User: The target is a bacterial VRR-NUC domain-containing protein.

Target sequence: MTQEAFFHDWLVSHLQVRLARDYKEIKANIGEDRKHEFNKHYPDLILANQGMVLAIMEVETEESTTAEQAGRWKELAGLGAKLILMVPNHTRPKVMDLVLQAGLAGKVGVGSYEITIKM

Starting nanobody, numbered sequentially along the chain: QVQLQESGGGLVQAGGSLRLSCAASGQTFSINYMGWFRQAPGKEREFVALIRWSDGRPYYADSVQGRFTISRDNAETTVYLQMNSLKPEDTAVYYCAANGKGNYFLGEENFYWGQGTQVTVSS

Structure prediction before any mutation:
Amino acid sequence: MTQEAFFHDWLVSHLQVRLARDYKEIKANIGEDRKHEFNKHYPDLILANQGMVLAIMEVETEESTTAEQAGRWKELAGLGAKLILMVPNHTRPKVMDLVLQAGLAGKVGVGSYEITIKM
Amino acid sequence: QVQLQESGGGLVQAGGSLRLSCAASGQTFSINYMGWFRQAPGKEREFVALIRWSDGRPYYADSVQGRFTISRDNAETTVYLQMNSLKPEDTAVYYCAANGKGNYFLGEENFYWGQGTQVTVSS
Repeated sequence: MTQEAFFHDWLVSHLQVRLARDYKEIKANIGEDRKHEFNKHYPDLILANQGMVLAIMEVETEESTTAEQAGRWKELAGLGAKLILMVPNHTRPKVMDLVLQAGLAGKVGVGSYEITIKM
Repeated sequence: QVQLQESGGGLVQAGGSLRLSCAASGQTFSINYMGWFRQAPGKEREFVALIRWSDGRPYYADSVQGRFTISRDNAETTVYLQMNSLKPEDTAVYYCAANGKGNYFLGEENFYWGQGTQVTVSS
């Protein structure tokens, strides 16, 4: 497991806990054992209430914020649930450009995260 | 607060052209992207074209690429949509949309919206 893959999976797990106040049913696809399918895909997080999927979330890293990954965003945005991208704060301008180039304006939400180490 | 006013809609035959205009007023210094979405009856509102205000870079939906051209008048805070080679499937209410400066999120709730202008393309 690469350091990026470990960080990604840790963040997915952390978000699952953080979002529990807003969604009563959260399923996470962590590691290589992707167990929770949504319409033939395995989003990082499936956010639901009472059996109804309200949103899906994909967690990106600096390395994964690429035009290739935007193709996956386009696929996920077409699945019938709101797609939320969770991205590093400093990548937001690049992500917005990629979202626009993929034709996803109005279709996705973009949240951001930031890691702060105080010395 | 940004207010948007569209104009230029109407009825046109297939293969024809129309030009839409949208003027922004209010706190227009906050606009990062401005452009157009459309909504056909019984369908969700969909992206058509946006222009990045900082440098004028245009973005288009695949369905209109090569037929529609977005442009701007920076001094008047106005965008235009030149629609050529119109098809019956372009029939929709066209909404002007503006995404504010300092707002990097492109969800539908992150845009200011105009009231819409009807474009009808007859076969």

All structures and effects on binding discussed here are computed predictions, not measurements.

What does Y59L, in the binder's CDR2, do?

Expert: It is predicted to be severely damaging, leaving no reliable binding pose. In the starting design, Y59 lies against D97, L100 and Q101 on a target helix and hydrogen bonds to D97. Leucine is shorter and has no hydroxyl, so it probably cannot fill either role as well.

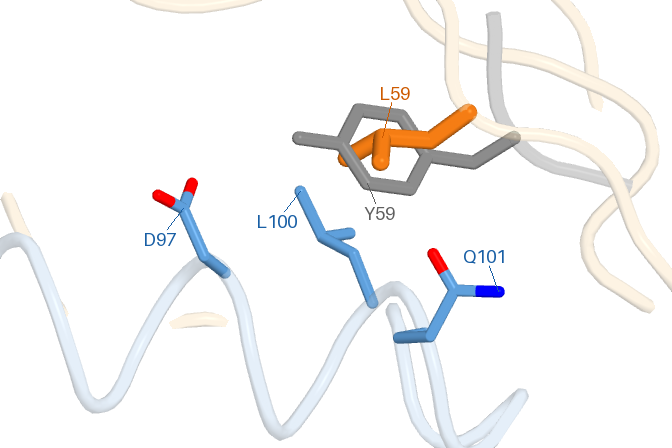
Y59L beside target D97, L100 and Q101, with the old side chain in gray, the new one in orange and target residues in blue. Each close-up shows one of several predicted models, with close polar atoms joined by dashes; the text goes by what most predictions agree on, which may be fewer bonds.

User: What about R57Y and Y59E together, in the starting design?

Expert: The pair is predicted to be very damaging, and again no convincing complex forms. Binder R57 originally makes a salt bridge with target D97. Tyrosine removes that positive charge, while glutamate at 59 puts a negative one near the same aspartate. Either could hurt, and this design cannot separate them.

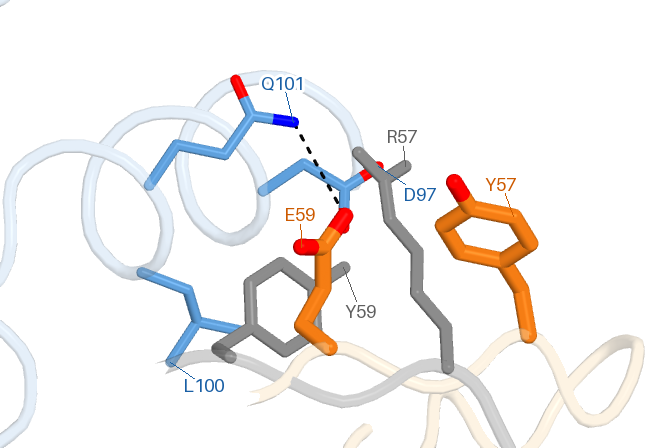
R57Y and Y59E with target D97, L100 and Q101.

User: And F111N, in CDR3?

Expert: Heavy damage is predicted, with no dependable pose. Binder F111 has no consistent contact with the target, so the contacts do not explain this. The ring may support the shape of CDR3 from within the nanobody.

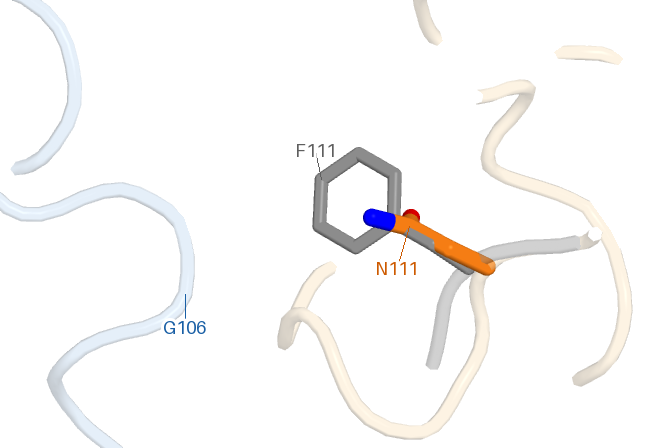
F111N near target G106, with the variant laid onto the earlier design's pose.

User: How does F111H compare with the starting design?

Expert: It too is predicted to be severely damaging, and the binder finds no settled position. Histidine keeps a ring but is smaller and more polar than phenylalanine. Both replacements fit the inference that this position needs hydrophobic bulk, even without steadily touching the target.

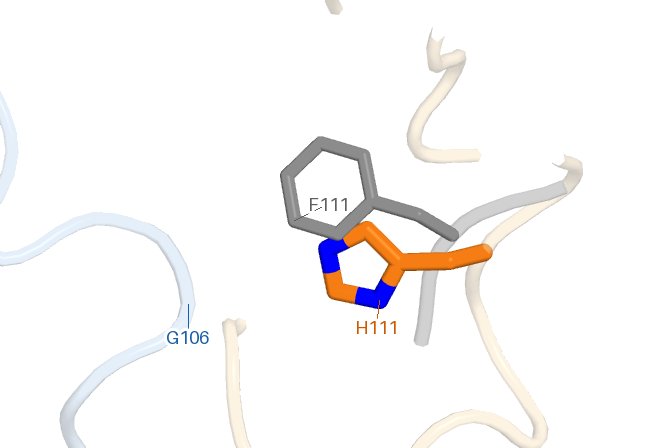
F111H near target G106, with the variant superimposed on the earlier design's pose.

User: What happens with Y33L, in CDR1?

Expert: This substitution is predicted to be advantageous and is carried forward, giving the best design so far. Leucine rests against target M96 and L100, just as tyrosine does. Elsewhere, binder Y104 gains contact with target P93, while binder Y59 stops packing against D97 but keeps its hydrogen bond. A compact aliphatic side chain may fit this greasy helix patch more easily.

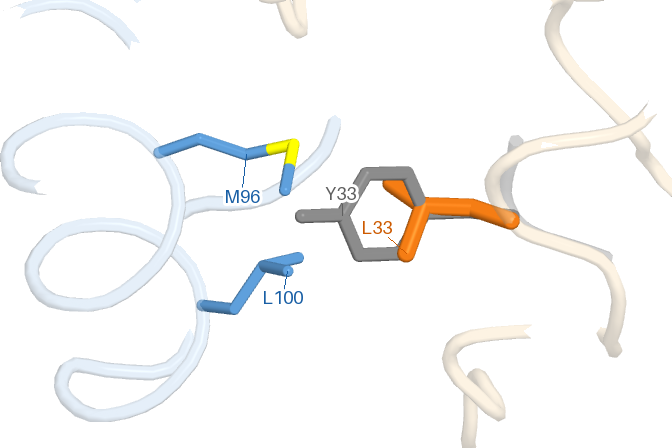
Y33L against target M96 and L100.

User: On that background, what does Y59R do?

Expert: The prediction is that it is highly damaging, with no reliable pose. Arginine could in principle pair with target D97, but it gives up the flat ring that lies on L100 and Q101. Complementary charge alone does not seem to replace the fit of tyrosine.

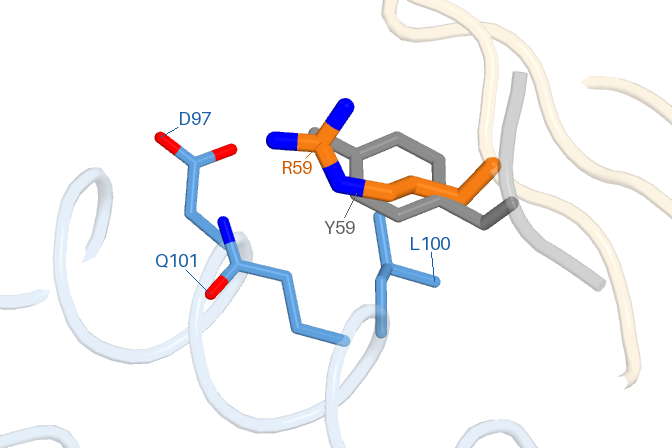
Y59R beside target D97, L100 and Q101.

User: What about combining L33F and Y59F?

Expert: Together they are predicted to be damaging relative to the best design so far. Binder F33 still touches target M96 and L100, and binder F59 lies against D97, L100 and Q101, but the hydrogen bond to D97 is gone. The missing hydroxyl, the added bulk at 33 or both could be responsible.

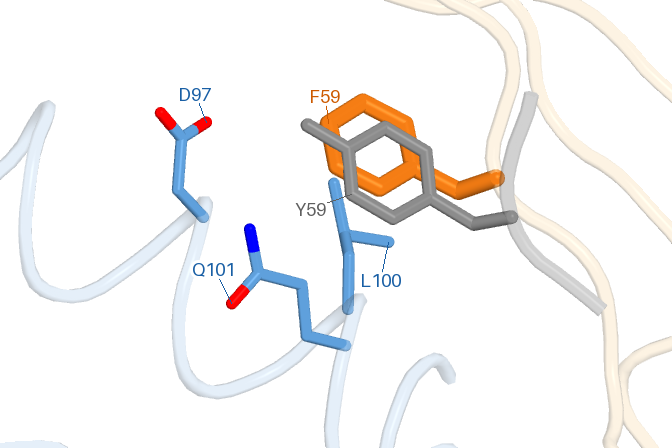
Y59F, one of the two substitutions, with target D97, L100 and Q101.

User: And L106G with E108W, both in CDR3?

Expert: This combination is predicted to be severely damaging and yields no credible complex. Before the change, binder L106 nestles against target M96, V99 and L100 and makes a backbone hydrogen bond with target G106, which binder E108 only grazes. Glycine removes the hydrophobic side chain and may loosen the loop, while tryptophan may crowd it. Their effects cannot be told apart here.

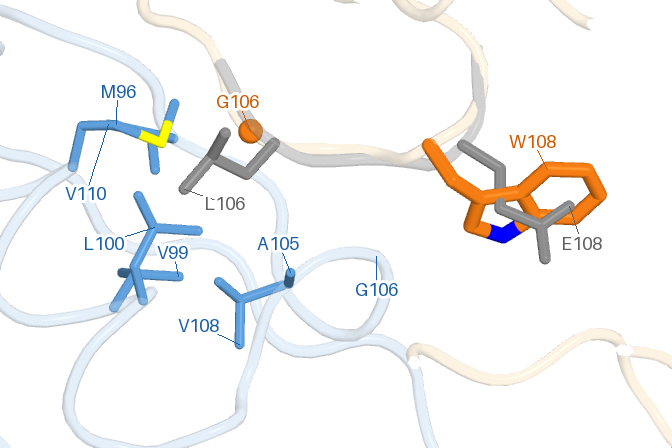
L106G and E108W with target M96, V99, L100, A105, G106, V108 and V110.

User: How do R57K and F105D fare together?

Expert: They are predicted to be strongly advantageous, and both enter the best design so far, alongside Y33L. Binder K57 preserves the salt bridge with target D97. At binder position 105, phenylalanine touches target R92 and V110, whereas aspartate sits against G109 and V110 and hydrogen bonds to the V110 backbone. Binder L106 also picks up target A105. A short polar side chain plausibly suits the exposed backbone of this strand, but neither substitution can take the credit alone.

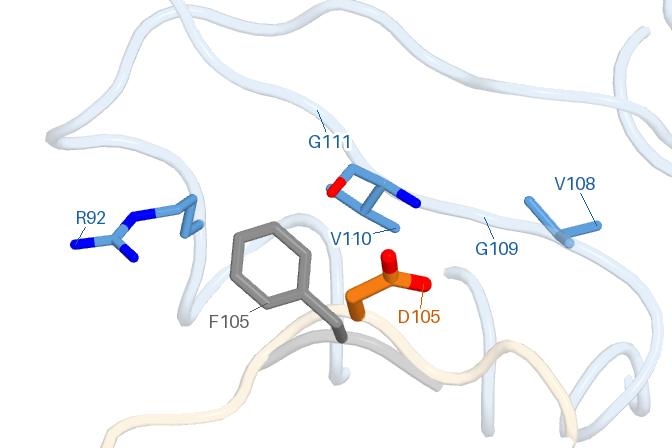
F105D, one of the two substitutions, with target R92, V108, G109, V110 and G111.

User: What does N32E, in CDR1, do from there?

Expert: It is predicted to be tolerated, with essentially no change, and is not carried forward. Binder N32 only brushes target M96, and glutamate makes no lasting contact. Binder L106 loses its contact with target A105, at no evident cost. Position 32 appears to be peripheral.

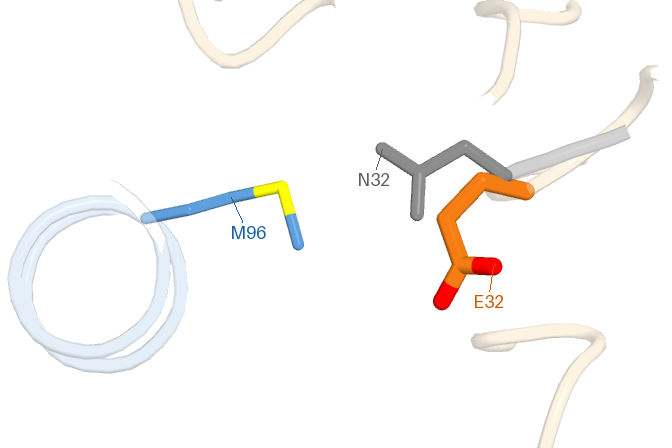
N32E near target M96.

User: And Y59H?

Expert: Histidine here is predicted to be damaging. It keeps contact with target L100 but loses Q101 and the hydrogen bond to D97, and binder K57 loses its salt bridge with D97 too. The smaller ring probably cannot span the helix surface as tyrosine does.

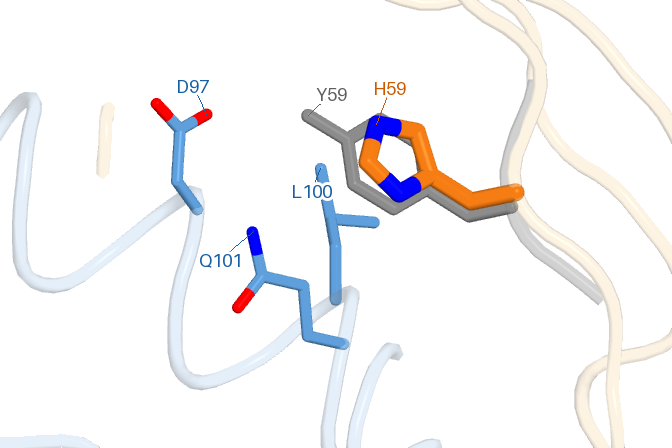
Y59H beside target D97, L100 and Q101.

User: What about G107L, in CDR3?

Expert: The change is predicted to be advantageous and joins the best design so far. Binder G107 offers only a backbone hydrogen bond to target V108. Leucine keeps that bond and adds packing against target K82, K107, V108 and G109. New backbone hydrogen bonds link binder L106 to target V108 and binder E108 to target G106.

Binder Y59 also regains packing on target D97, while binder D105 and L106 give up packing on target V110 and A105, respectively. Leucine probably covers the hydrocarbon parts of the lysines and steadies CDR3 along the target's backbone.

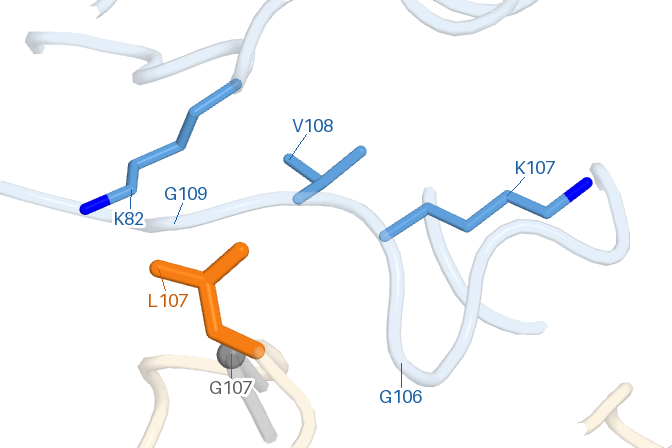
G107L with target K82, G106, K107, V108 and G109.

User: With that in place, what does D105E do?

Expert: It is predicted to be damaging. Binder D105 sits against target G109, whereas glutamate only skims V110, and the salt bridge between binder E109 and target K82 disappears. The charge is unchanged, so the extra length is the likely problem.

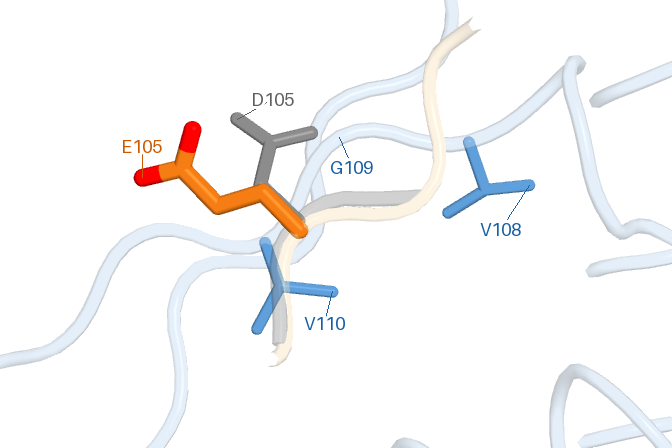
D105E near target V108, G109 and V110.

User: How about L107E?

Expert: A damaging effect is predicted. Glutamate forms a salt bridge with target K82 and still touches G109, but loses leucine's packing on K82, K107 and V108. The backbone hydrogen bonds from binder positions 106 and 107 to target V108 go, as does the one from binder E108 to target G106. Binder L106 recovers target A105, yet that and the new charge pair apparently do not make up for the losses.

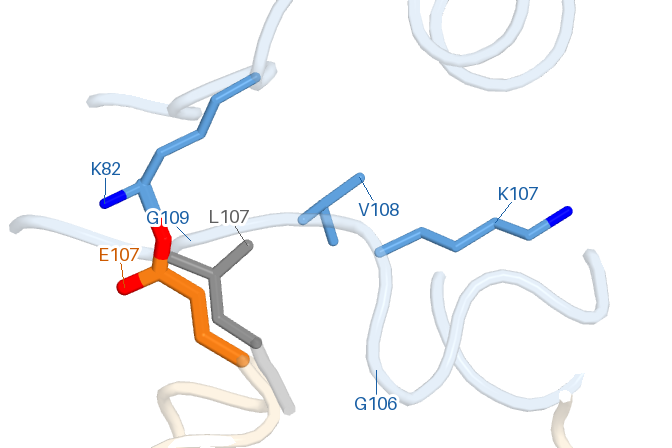
L107E with target K82, G106, K107, V108 and G109.

User: What does Y59E do as a single substitution in the best design so far?

Expert: It is predicted to be very damaging. Glutamate still touches target L100 and Q101, and hydrogen bonds to Q101, but abandons D97. Two salt bridges also vanish: binder K57 with target D97, and binder E109 with target K82. Repulsion between the new carboxylate and D97 may shift the whole binder.

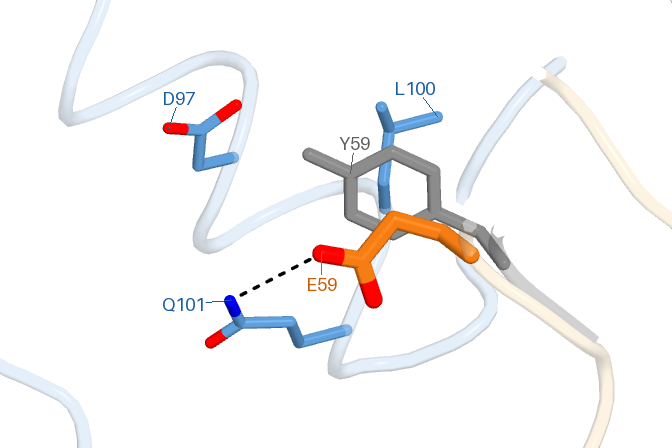
Y59E beside target D97, L100 and Q101.

User: And Y59F by itself?

Expert: This is predicted to be damaging as well, though less so than glutamate. The ring stays on target L100 and Q101 but loses both the packing and the hydrogen bond with D97. Binder K57 also loses its bridge to D97, and binder L33 no longer reaches target M96. Only the hydroxyl has been removed, which suggests that it helps hold the binder against this helix.

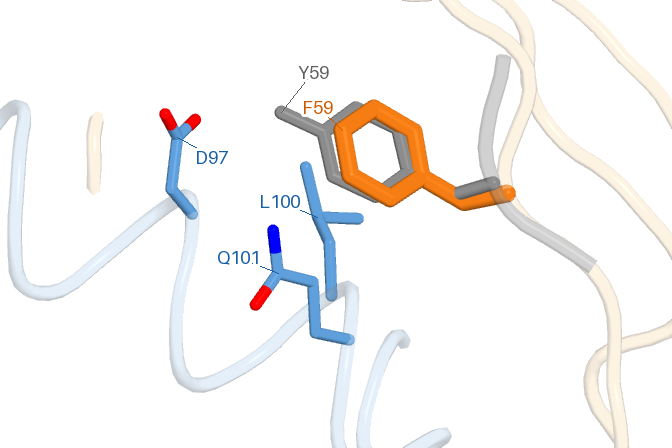
Y59F beside target D97, L100 and Q101.

User: What happens with L107Y?

Expert: Tyrosine is predicted to be damaging compared with leucine. It retains contact with target K82, K107 and V108, and the backbone hydrogen bond to V108, but loses G109. That modest difference explains the outcome only partly. A large, flat ring may fit less snugly than a branched side chain.

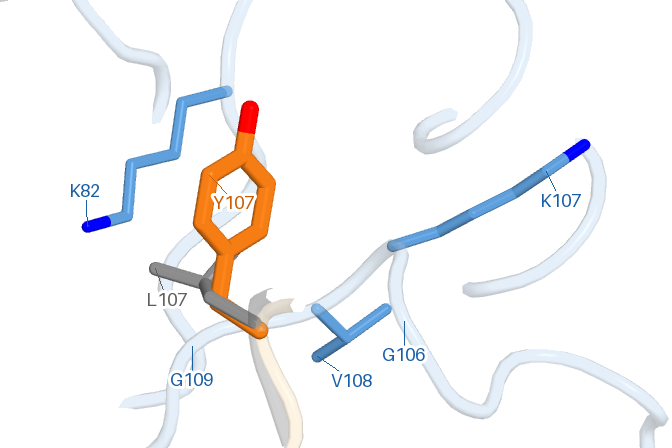
L107Y with target K82, G106, K107, V108 and G109.

User: And Y104M, in CDR3?

Expert: The substitution is predicted to be damaging. Methionine touches the same target residues as tyrosine, R92, P93 and M96, but binder L33 loses target M96 and binder D105 loses target G109. The rigid ring may help position its neighbours in a way that a flexible chain cannot.

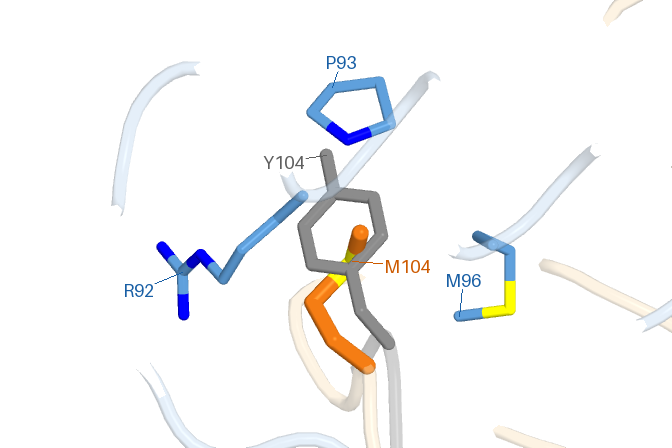
Y104M against target R92, P93 and M96.

User: Which design is best overall, and what does this target want from a binder?

Expert: The best design carries Y33L, R57K, F105D and G107L. It is predicted to bind far better than the starting nanobody, with a confidently modelled interface.

Its sequence is: QVQLQESGGGLVQAGGSLRLSCAASGQTFSINLMGWFRQAPGKEREFVALIRWSDGKPYYADSVQGRFTISRDNAETTVYLQMNSLKPEDTAVYYCAANGKGNYDLLEENFYWGQGTQVTVSS

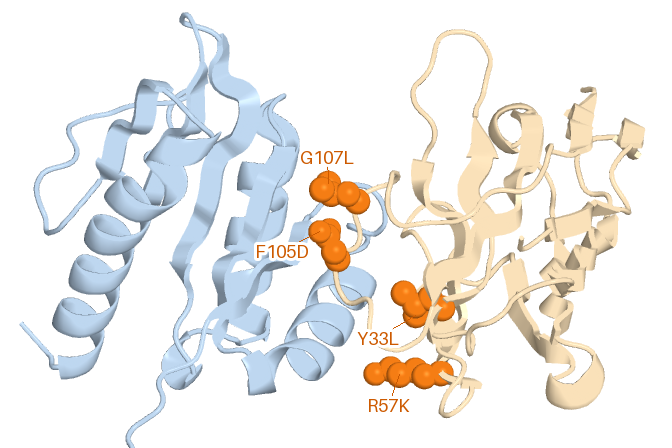
The whole final complex, with the target in pale blue, the binder in pale orange and the side chains that differ from the start as orange spheres.

On the target helix, the predictions favor hydrophobic cover for M96, V99 and L100, supplied by binder L33 and L106, and the ring of binder Y104 over target R92, P93 and M96. Target D97 is met by positive charges from binder R52 and K57 and by a hydrogen bond from binder Y59. That tyrosine appears to need both its ring and its hydroxyl, and every design that replaces it fares worse.

Along the target's loop and strand from G106 to G109, the predictions favor backbone hydrogen bonds from binder positions 106 to 108, with leucine at 107 and a short aspartate rather than glutamate at 105. The final model also has binder F37 and F47 against the target loop around A105, and salt bridges from binder E109 to target K82 and binder D62 to target K74, although no substitution tests these binder residues.

The predictions argue against placing negative charge near target D97, trading leucine at binder position 107 for a salt bridge or a bulky ring, and combining glycine at 106 with tryptophan at 108. They also favor keeping binder F111, which appears to matter despite having no steady contact with the target.